# Interface Mutations in an Antibody Fv Directed at a Chloroflexota Ester Cyclase

The surface that this antibody Fv covers on its target, an ester cyclase from Chloroflexota, spans an exposed helix, a neighbouring strand and a loop rich in glycine and proline, together with residues near the C-terminus. It presents both nonpolar and polar side chains. No experimental data support the structures or binding outcomes described here; all are computed predictions.

Target sequence: MSTEDNKTLVRRWYEDFNQRNLTIVDELFTPDYVYHNPPTTLHGREEFKQFLSLYLTAFPDARFTVEGELAEGDLVASRSTLGGTHQGEFMGIPPTGKPVTVTGIAIDRIVDGKFVEGWLNFDALGMLQQLGVLPAPE

Starting design: VH: EVQLVQSGAEVKKPGASVKVSCKASGYTFTAYNMHWVRQAPGQGLEWIGGINPYFGAAVYRRKFQGRVTMTADTSTSTVYMELSSLRSEDTAVYYCARNHFLRAGGVWGQGTLVTVSS VL: DVQVTQSPSSLSASVGDRVTITCRSSQSAFGIFGFDLLSWYLHKPGKAPQLLIYEASKRASGVPDRFSGSGSGTDFTLTISSLQPEDFATYYCMQRRILLLTFGQGTKVEIK

Numbering is sequential along each chain rather than following an antibody scheme. Binder residues carry the prefix VH or VL, and unprefixed residues belong to the target. Each design is made from, and compared with, the best one so far, called the working design.

## 1. VH H100S and VL R97M

VL Arg97, in CDR-L3, forms a salt bridge with Glu47 and a hydrogen bond to the backbone of Thr41, whereas VH His100, in CDR-H3, has no consistent contact with the target. Mutating both is predicted to destabilize the complex severely, and the starting design is retained.

No reliable binding pose emerges. Methionine cannot reproduce either polar interaction of the arginine, which is a plausible cause, although the histidine may also help to shape its loop.

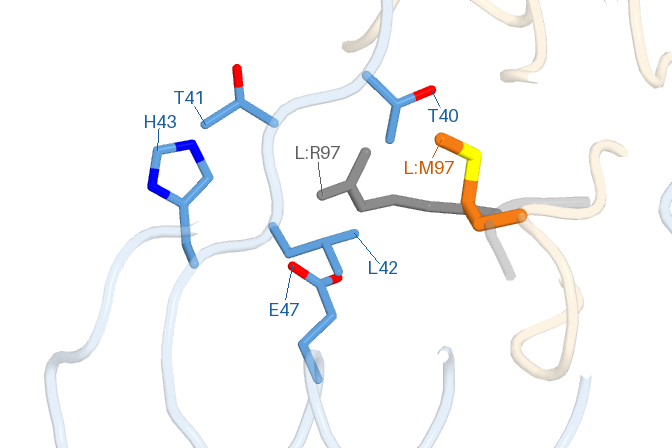
VL R97M, overlaid on the earlier pose near Thr41 and Glu47, with the old side chain in gray, the new one in orange and target residues in blue. In every panel, a dashed line is a polar contact in that particular model; the description keeps to bonds found in a majority of the models.

## 2. VH N52H and VL I32Y

In CDR-H2, VH Asn52 hydrogen-bonds to Thr57 and the backbone of Ser53. In CDR-L1, VL Ile32 lies against Phe90, Met91 and Phe122. The predicted effect of the pair is strongly negative, and neither mutation is kept.

The Fv can no longer be placed with confidence. Both replacements bring larger rings into existing contacts, so crowding at either site could be responsible.

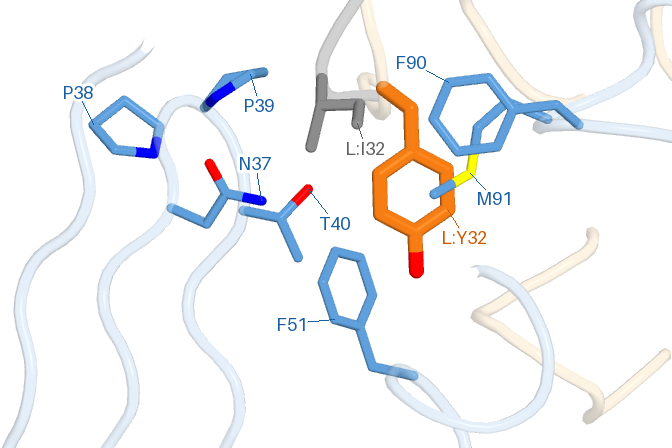
VL I32Y with Asn37, Phe51, Phe90 and Met91 of the target.

## 3. VH R103Q and VL I98G/L99N

VL Ile98 contacts Leu42, Glu47, Gln50, Phe51 and Leu54, and its CDR-L3 neighbour VL Leu99 shares Gln50 and Leu54. VH Arg103, in CDR-H3, only grazes Gly92 and Pro94. Together the mutations are predicted to destabilize the complex greatly and are discarded.

Without a dependable pose, the explanation rests on chemistry. Glycine removes one hydrophobic side chain and asparagine makes the next polar, probably costing CDR-L3 much of its packing against the helix.

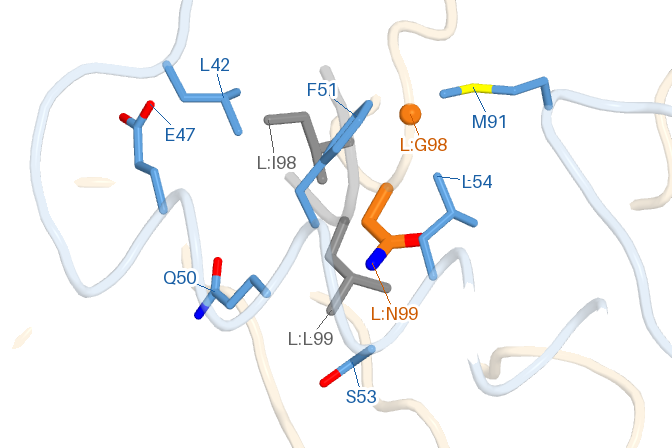
VL I98G/L99N beside Leu42, Gln50, Phe51 and Leu54.

## 4. VH A31K/R103S

VH Ala31, in CDR-H1, shares a main-chain hydrogen bond with Glu89, while VH Arg103 makes its marginal contacts with Gly92 and Pro94. The predicted effect is large and negative, so the starting design remains the working design.

The binding geometry is again uncertain, and the old contacts offer no clear explanation, since lysine could in principle keep a backbone bond. Its long side chain may not fit, or the arginine may have a structural role.

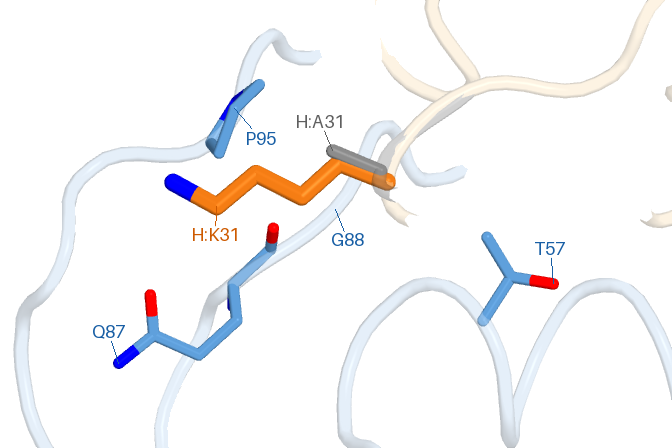
VH A31K, superimposed on the earlier pose, with Thr57, Gln87, Gly88 and Pro95.

## 5. VL F30K

VL Phe30, in CDR-L1, rests on Pro39. Replacing it with lysine is predicted to stabilize the complex substantially, and this becomes the working design.

VL Lys30 keeps the proline contact, and its backbone now hydrogen-bonds to Thr40, as do those of VL Gly31 and VL Ile32. Elsewhere, VL Ile98 and VL Leu99 lose contact with Leu54. Because the new bonds involve the main chain, the likely benefit is that exchanging a bulky ring for a flexible side chain lets CDR-L1 settle against the strand.

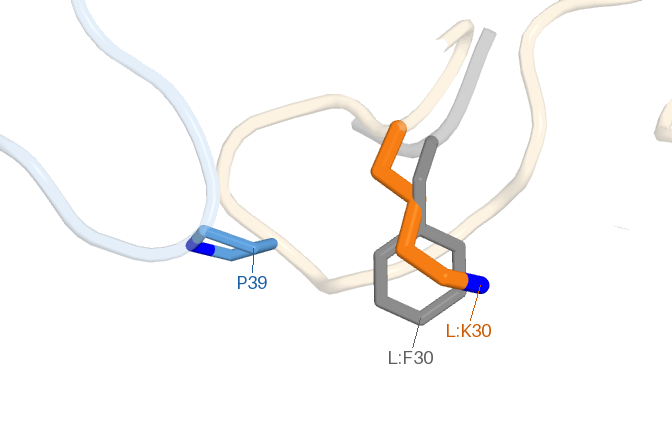
VL F30K next to Pro39.

## 6. VL I98L

In the working design, VL Ile98 touches Leu42, Gln50, Phe51 and Met91. Changing it to its isomer has an essentially neutral predicted effect, and design 5 stands.

Leucine gives up Met91 but reaches Glu47 and Leu54, while VL Leu99 exchanges Gln50 for Leu54. Moving the side-chain branch appears to redistribute the packing without improving it.

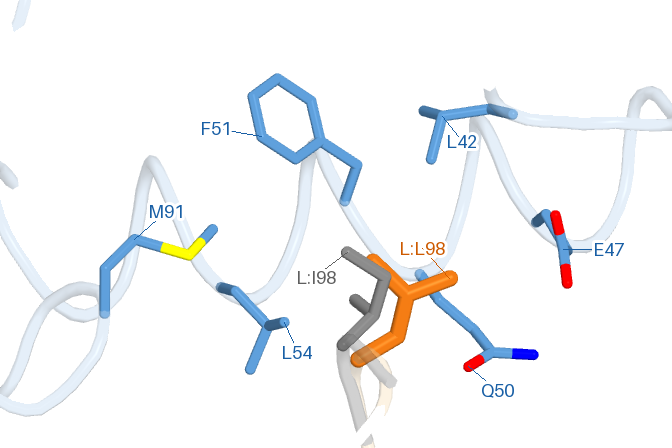
VL I98L among Leu42, Glu47, Gln50, Phe51, Leu54 and Met91.

## 7. VH R103P and VL I98F

VH Arg103 now just brushes Val133, and VL Ile98 sits among Leu42, Gln50, Phe51 and Met91. With both replaced, predicted stability is about the same, and the working design is unchanged.

The proline makes no persistent contact. The phenylalanine meets Thr40, Leu42, Glu47, Phe51, Leu54 and Met91, and VL Leu99 regains Leu54. This patch seems able to accommodate a larger hydrophobic group, though without evident advantage.

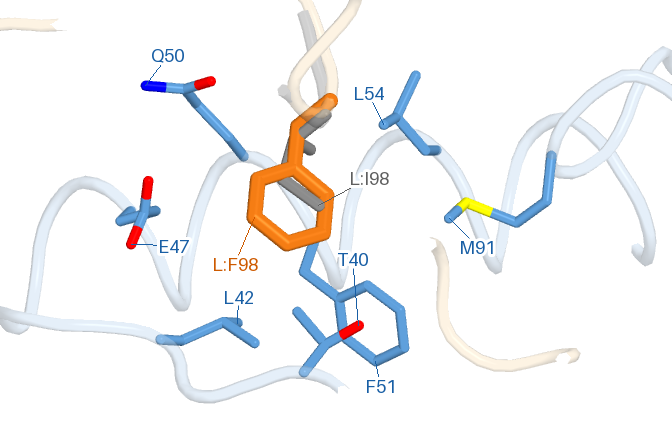
VL I98F with Thr40, Leu42, Phe51, Leu54 and Met91.

## 8. VL I98L/L100R

VL Ile98, in contact with Leu42, Gln50, Phe51 and Met91, is mutated alongside VL Leu100, a CDR-L3 residue with no steady partner on the target. The combination is predicted to stabilize the complex, and both mutations are carried forward.

VL Leu98 and VL Leu99 rearrange as in design 6, VH Asn52 loses its bond to Ser53, and VL Arg100 scarcely reaches Gln50. Since VL I98L alone is neutral, the gain points to the arginine, at least in this pairing. Its direct contacts do not explain the result; an effect on loop conformation or longer-range electrostatics is possible.

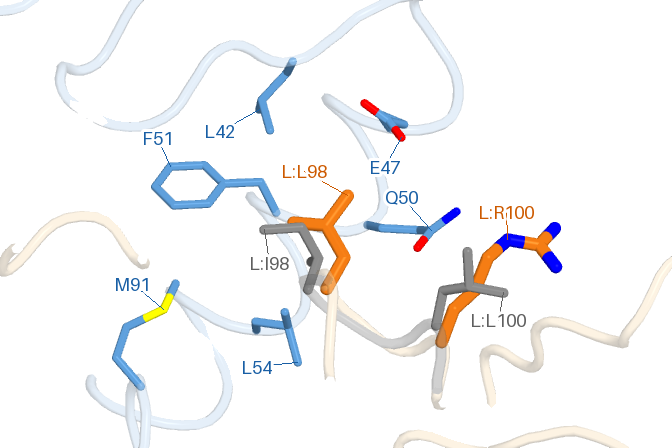
VL I98L/L100R with Leu42, Glu47, Gln50, Phe51 and Leu54.

## 9. VH N52S/F55M/A57F

All three positions lie in CDR-H2. VH Asn52 hydrogen-bonds to Thr57, VH Phe55 covers Ser53 and Leu56, and VH Ala57 has no regular contact. The predicted effect is positive, making this the working design.

Serine and methionine preserve their predecessors' contacts, while VH Phe57 adds packing against Lys49, Gln50 and Ser53. VH Tyr54 also gains Leu56, and VL Leu99 recovers Gln50. Broader coverage of the helix probably accounts for the improvement, but the individual contributions cannot be separated.

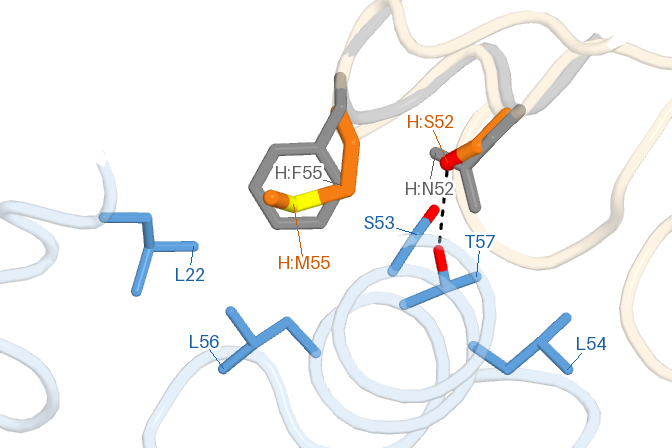
VH N52S/F55M near Ser53, Leu56 and Thr57.

## 10. VH S52N and VL F35I/L98N

VH Ser52 bonds to Thr57, and VL Phe35, in CDR-L1, leans on Leu128 and Val133. VL Leu98 contacts Leu42, Glu47, Gln50, Phe51 and Leu54. This design is predicted to destabilize the complex sharply and is set aside.

VH Asn52 keeps Thr57 and restores the bond to the Ser53 backbone, but VL Ile35 makes no lasting contact and VL Leu99 loses its packing on Gln50. VL Asn98 hydrogen-bonds to Glu47 while abandoning Leu42 and Phe51. The added hydrogen bonds apparently fail to repay the lost nonpolar contact.

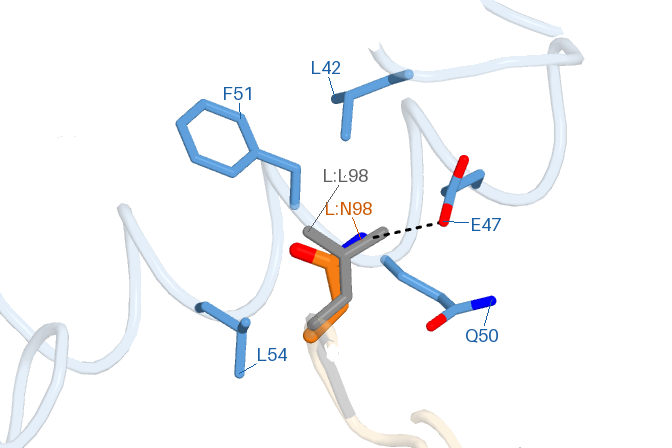
VL L98N among Leu42, Glu47, Gln50, Phe51 and Leu54.

## 11. VH F101R and VL F35R

VH Phe101, in CDR-H3, lies over Gly92, and VL Phe35 contacts Leu128 and Val133. Arginine at both positions leaves predicted stability roughly unchanged, so design 9 is retained.

VH Arg101 packs against Pro94, while VL Arg35 only skims Ile93 and Val133. Neither ring appears essential, which suggests that the penalty in design 10 owes more to VL L98N than to the loss of VL Phe35.

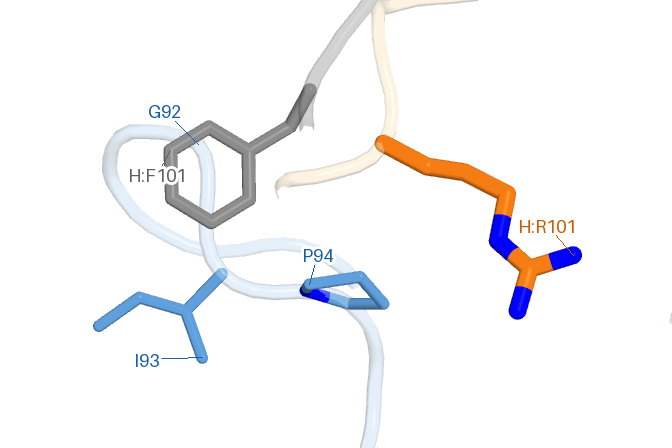
VH F101R beside Gly92, Ile93 and Pro94.

## 12. VH M55W/V59R and VL L99T

VH Met55 contacts Ser53 and Leu56, and VH Val59, also in CDR-H2, touches Gln50. VL Leu99 packs against Gln50 and Leu54, with a backbone hydrogen bond to the former. The predicted effect is negative, and the mutations are dropped.

Several interactions are nevertheless added. VH Trp55 reaches Arg20 and bonds to the Leu56 backbone, VL Thr99 makes a further bond to Gln50, and CDR-H3 gains contacts with Gly92 and Pro94. VH Arg59 forms a salt bridge with Glu46 but also lies close to Lys49. That repulsion, the cost of desolvating polar groups, and the loss of contact between VH Tyr54 and Leu56 may outweigh the gains.

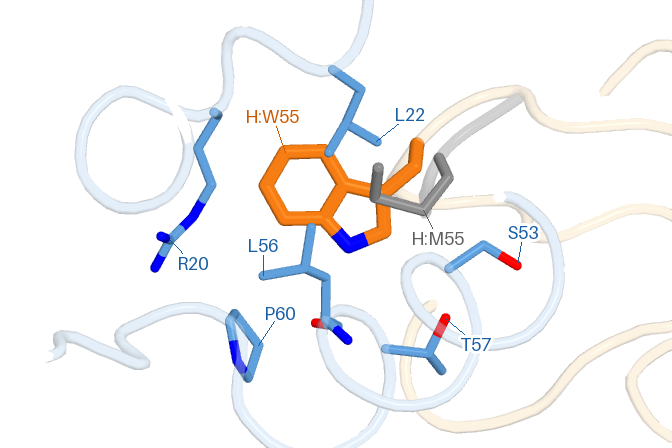
VH M55W with Arg20, Ser53 and Leu56.

## 13. VH Y54R and VL R96W/L99V

VH Tyr54 rests against Leu56 and Pro60, VL Arg96 forms a salt bridge from CDR-L3 to Glu89, and VL Leu99 engages Gln50 and Leu54. The mutations are predicted neither to stabilize nor to destabilize the complex appreciably, and are not adopted.

VH Arg54 bonds to the backbones of Thr57 and Gln87 while retaining Pro60. VL Trp96 trades the salt bridge for packing on Met91 and Gly92, VL Val99 preserves the leucine's contacts, and VH Leu102 reaches Gly92. Gains and losses plausibly cancel.

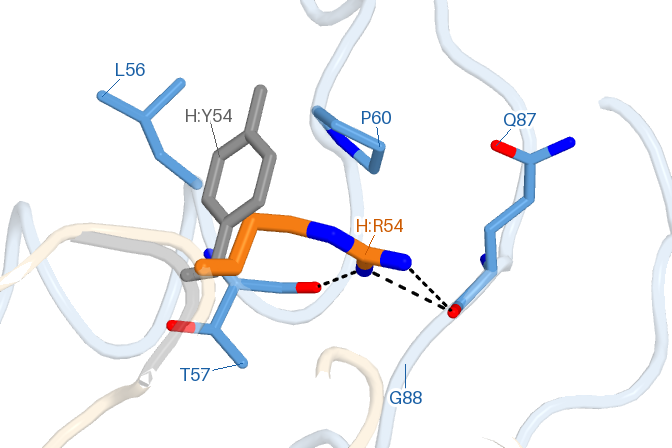
VH Y54R near Leu56, Thr57, Pro60 and Gln87.

## 14. VL R97Y

VL Arg97 still pairs with Glu47 and bonds to the Thr41 backbone. The predicted effect of tyrosine is negligible, and the working design stays as it is.

VL Tyr97 hydrogen-bonds to both partners and also packs against Glu47. A positive charge thus seems dispensable if the hydrogen bonds survive, a condition that the methionine of design 1 cannot meet.

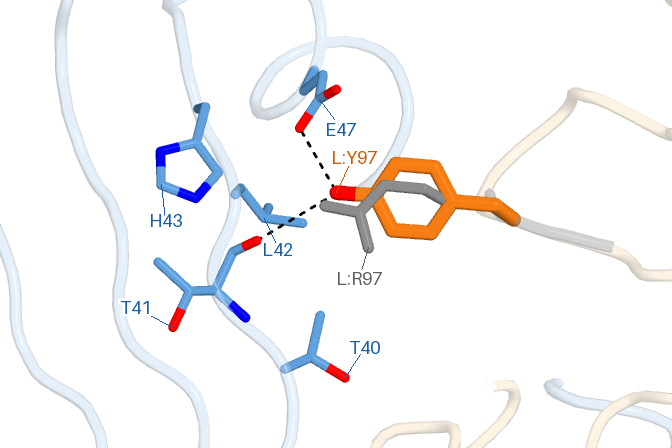
VL R97Y with Thr41, His43 and Glu47.

## The resulting interface

Design 9 is the best overall. It carries VH N52S/F55M/A57F and VL F30K/I98L/L100R, and is predicted to form a far more stable complex than the starting design, with a confidently modelled interface.

Final design: VH: EVQLVQSGAEVKKPGASVKVSCKASGYTFTAYNMHWVRQAPGQGLEWIGGISPYMGFAVYRRKFQGRVTMTADTSTSTVYMELSSLRSEDTAVYYCARNHFLRAGGVWGQGTLVTVSS VL: DVQVTQSPSSLSASVGDRVTITCRSSQSAKGIFGFDLLSWYLHKPGKAPQLLIYEASKRASGVPDRFSGSGSGTDFTLTISSLQPEDFATYYCMQRRLLRLTFGQGTKVEIK

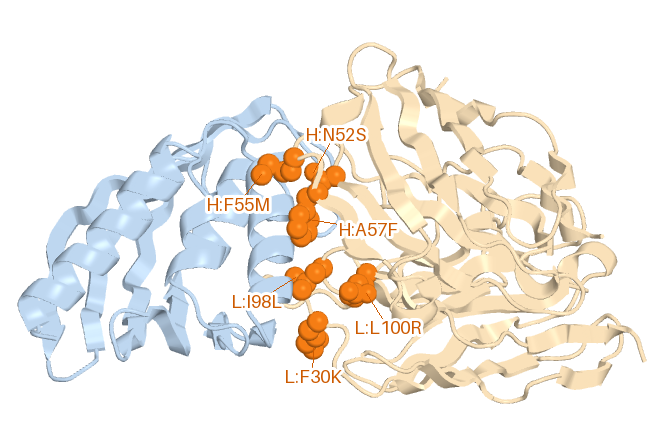
The whole final complex, with the target in pale blue, the binder in pale orange and side chains that differ from the start as orange spheres.

The predictions favor a hydrophobic centre supplied by the light chain. VL Ile32 and VL Phe33 cover Phe90, Met91 and Phe122, although VL Phe33 is never varied. VL position 98 suits a substantial nonpolar side chain against Leu42 and Phe51, whether isoleucine, leucine or phenylalanine, with leucine or valine beside it at VL position 99.

Around this centre, they favor lysine over phenylalanine at VL position 30, where the backbone bonds to Thr40, a long hydrogen-bond donor at VL position 97, and arginine at VL position 100. In CDR-H2, the combination of VH Ser52, VH Met55 and VH Phe57 suits the helix, while VH Ala31 and VH Asn99 hydrogen-bond to Glu89.

The changes to avoid are less certain, because each occurs alongside others. The predictions disfavor designs with glycine or asparagine at VL position 98, methionine at VL position 97, bulkier residues at VL position 32 or VH positions 31 and 52, or a positive charge next to Lys49. Extra hydrogen bonds do not reliably improve predicted binding, particularly when they come at the expense of the hydrophobic centre.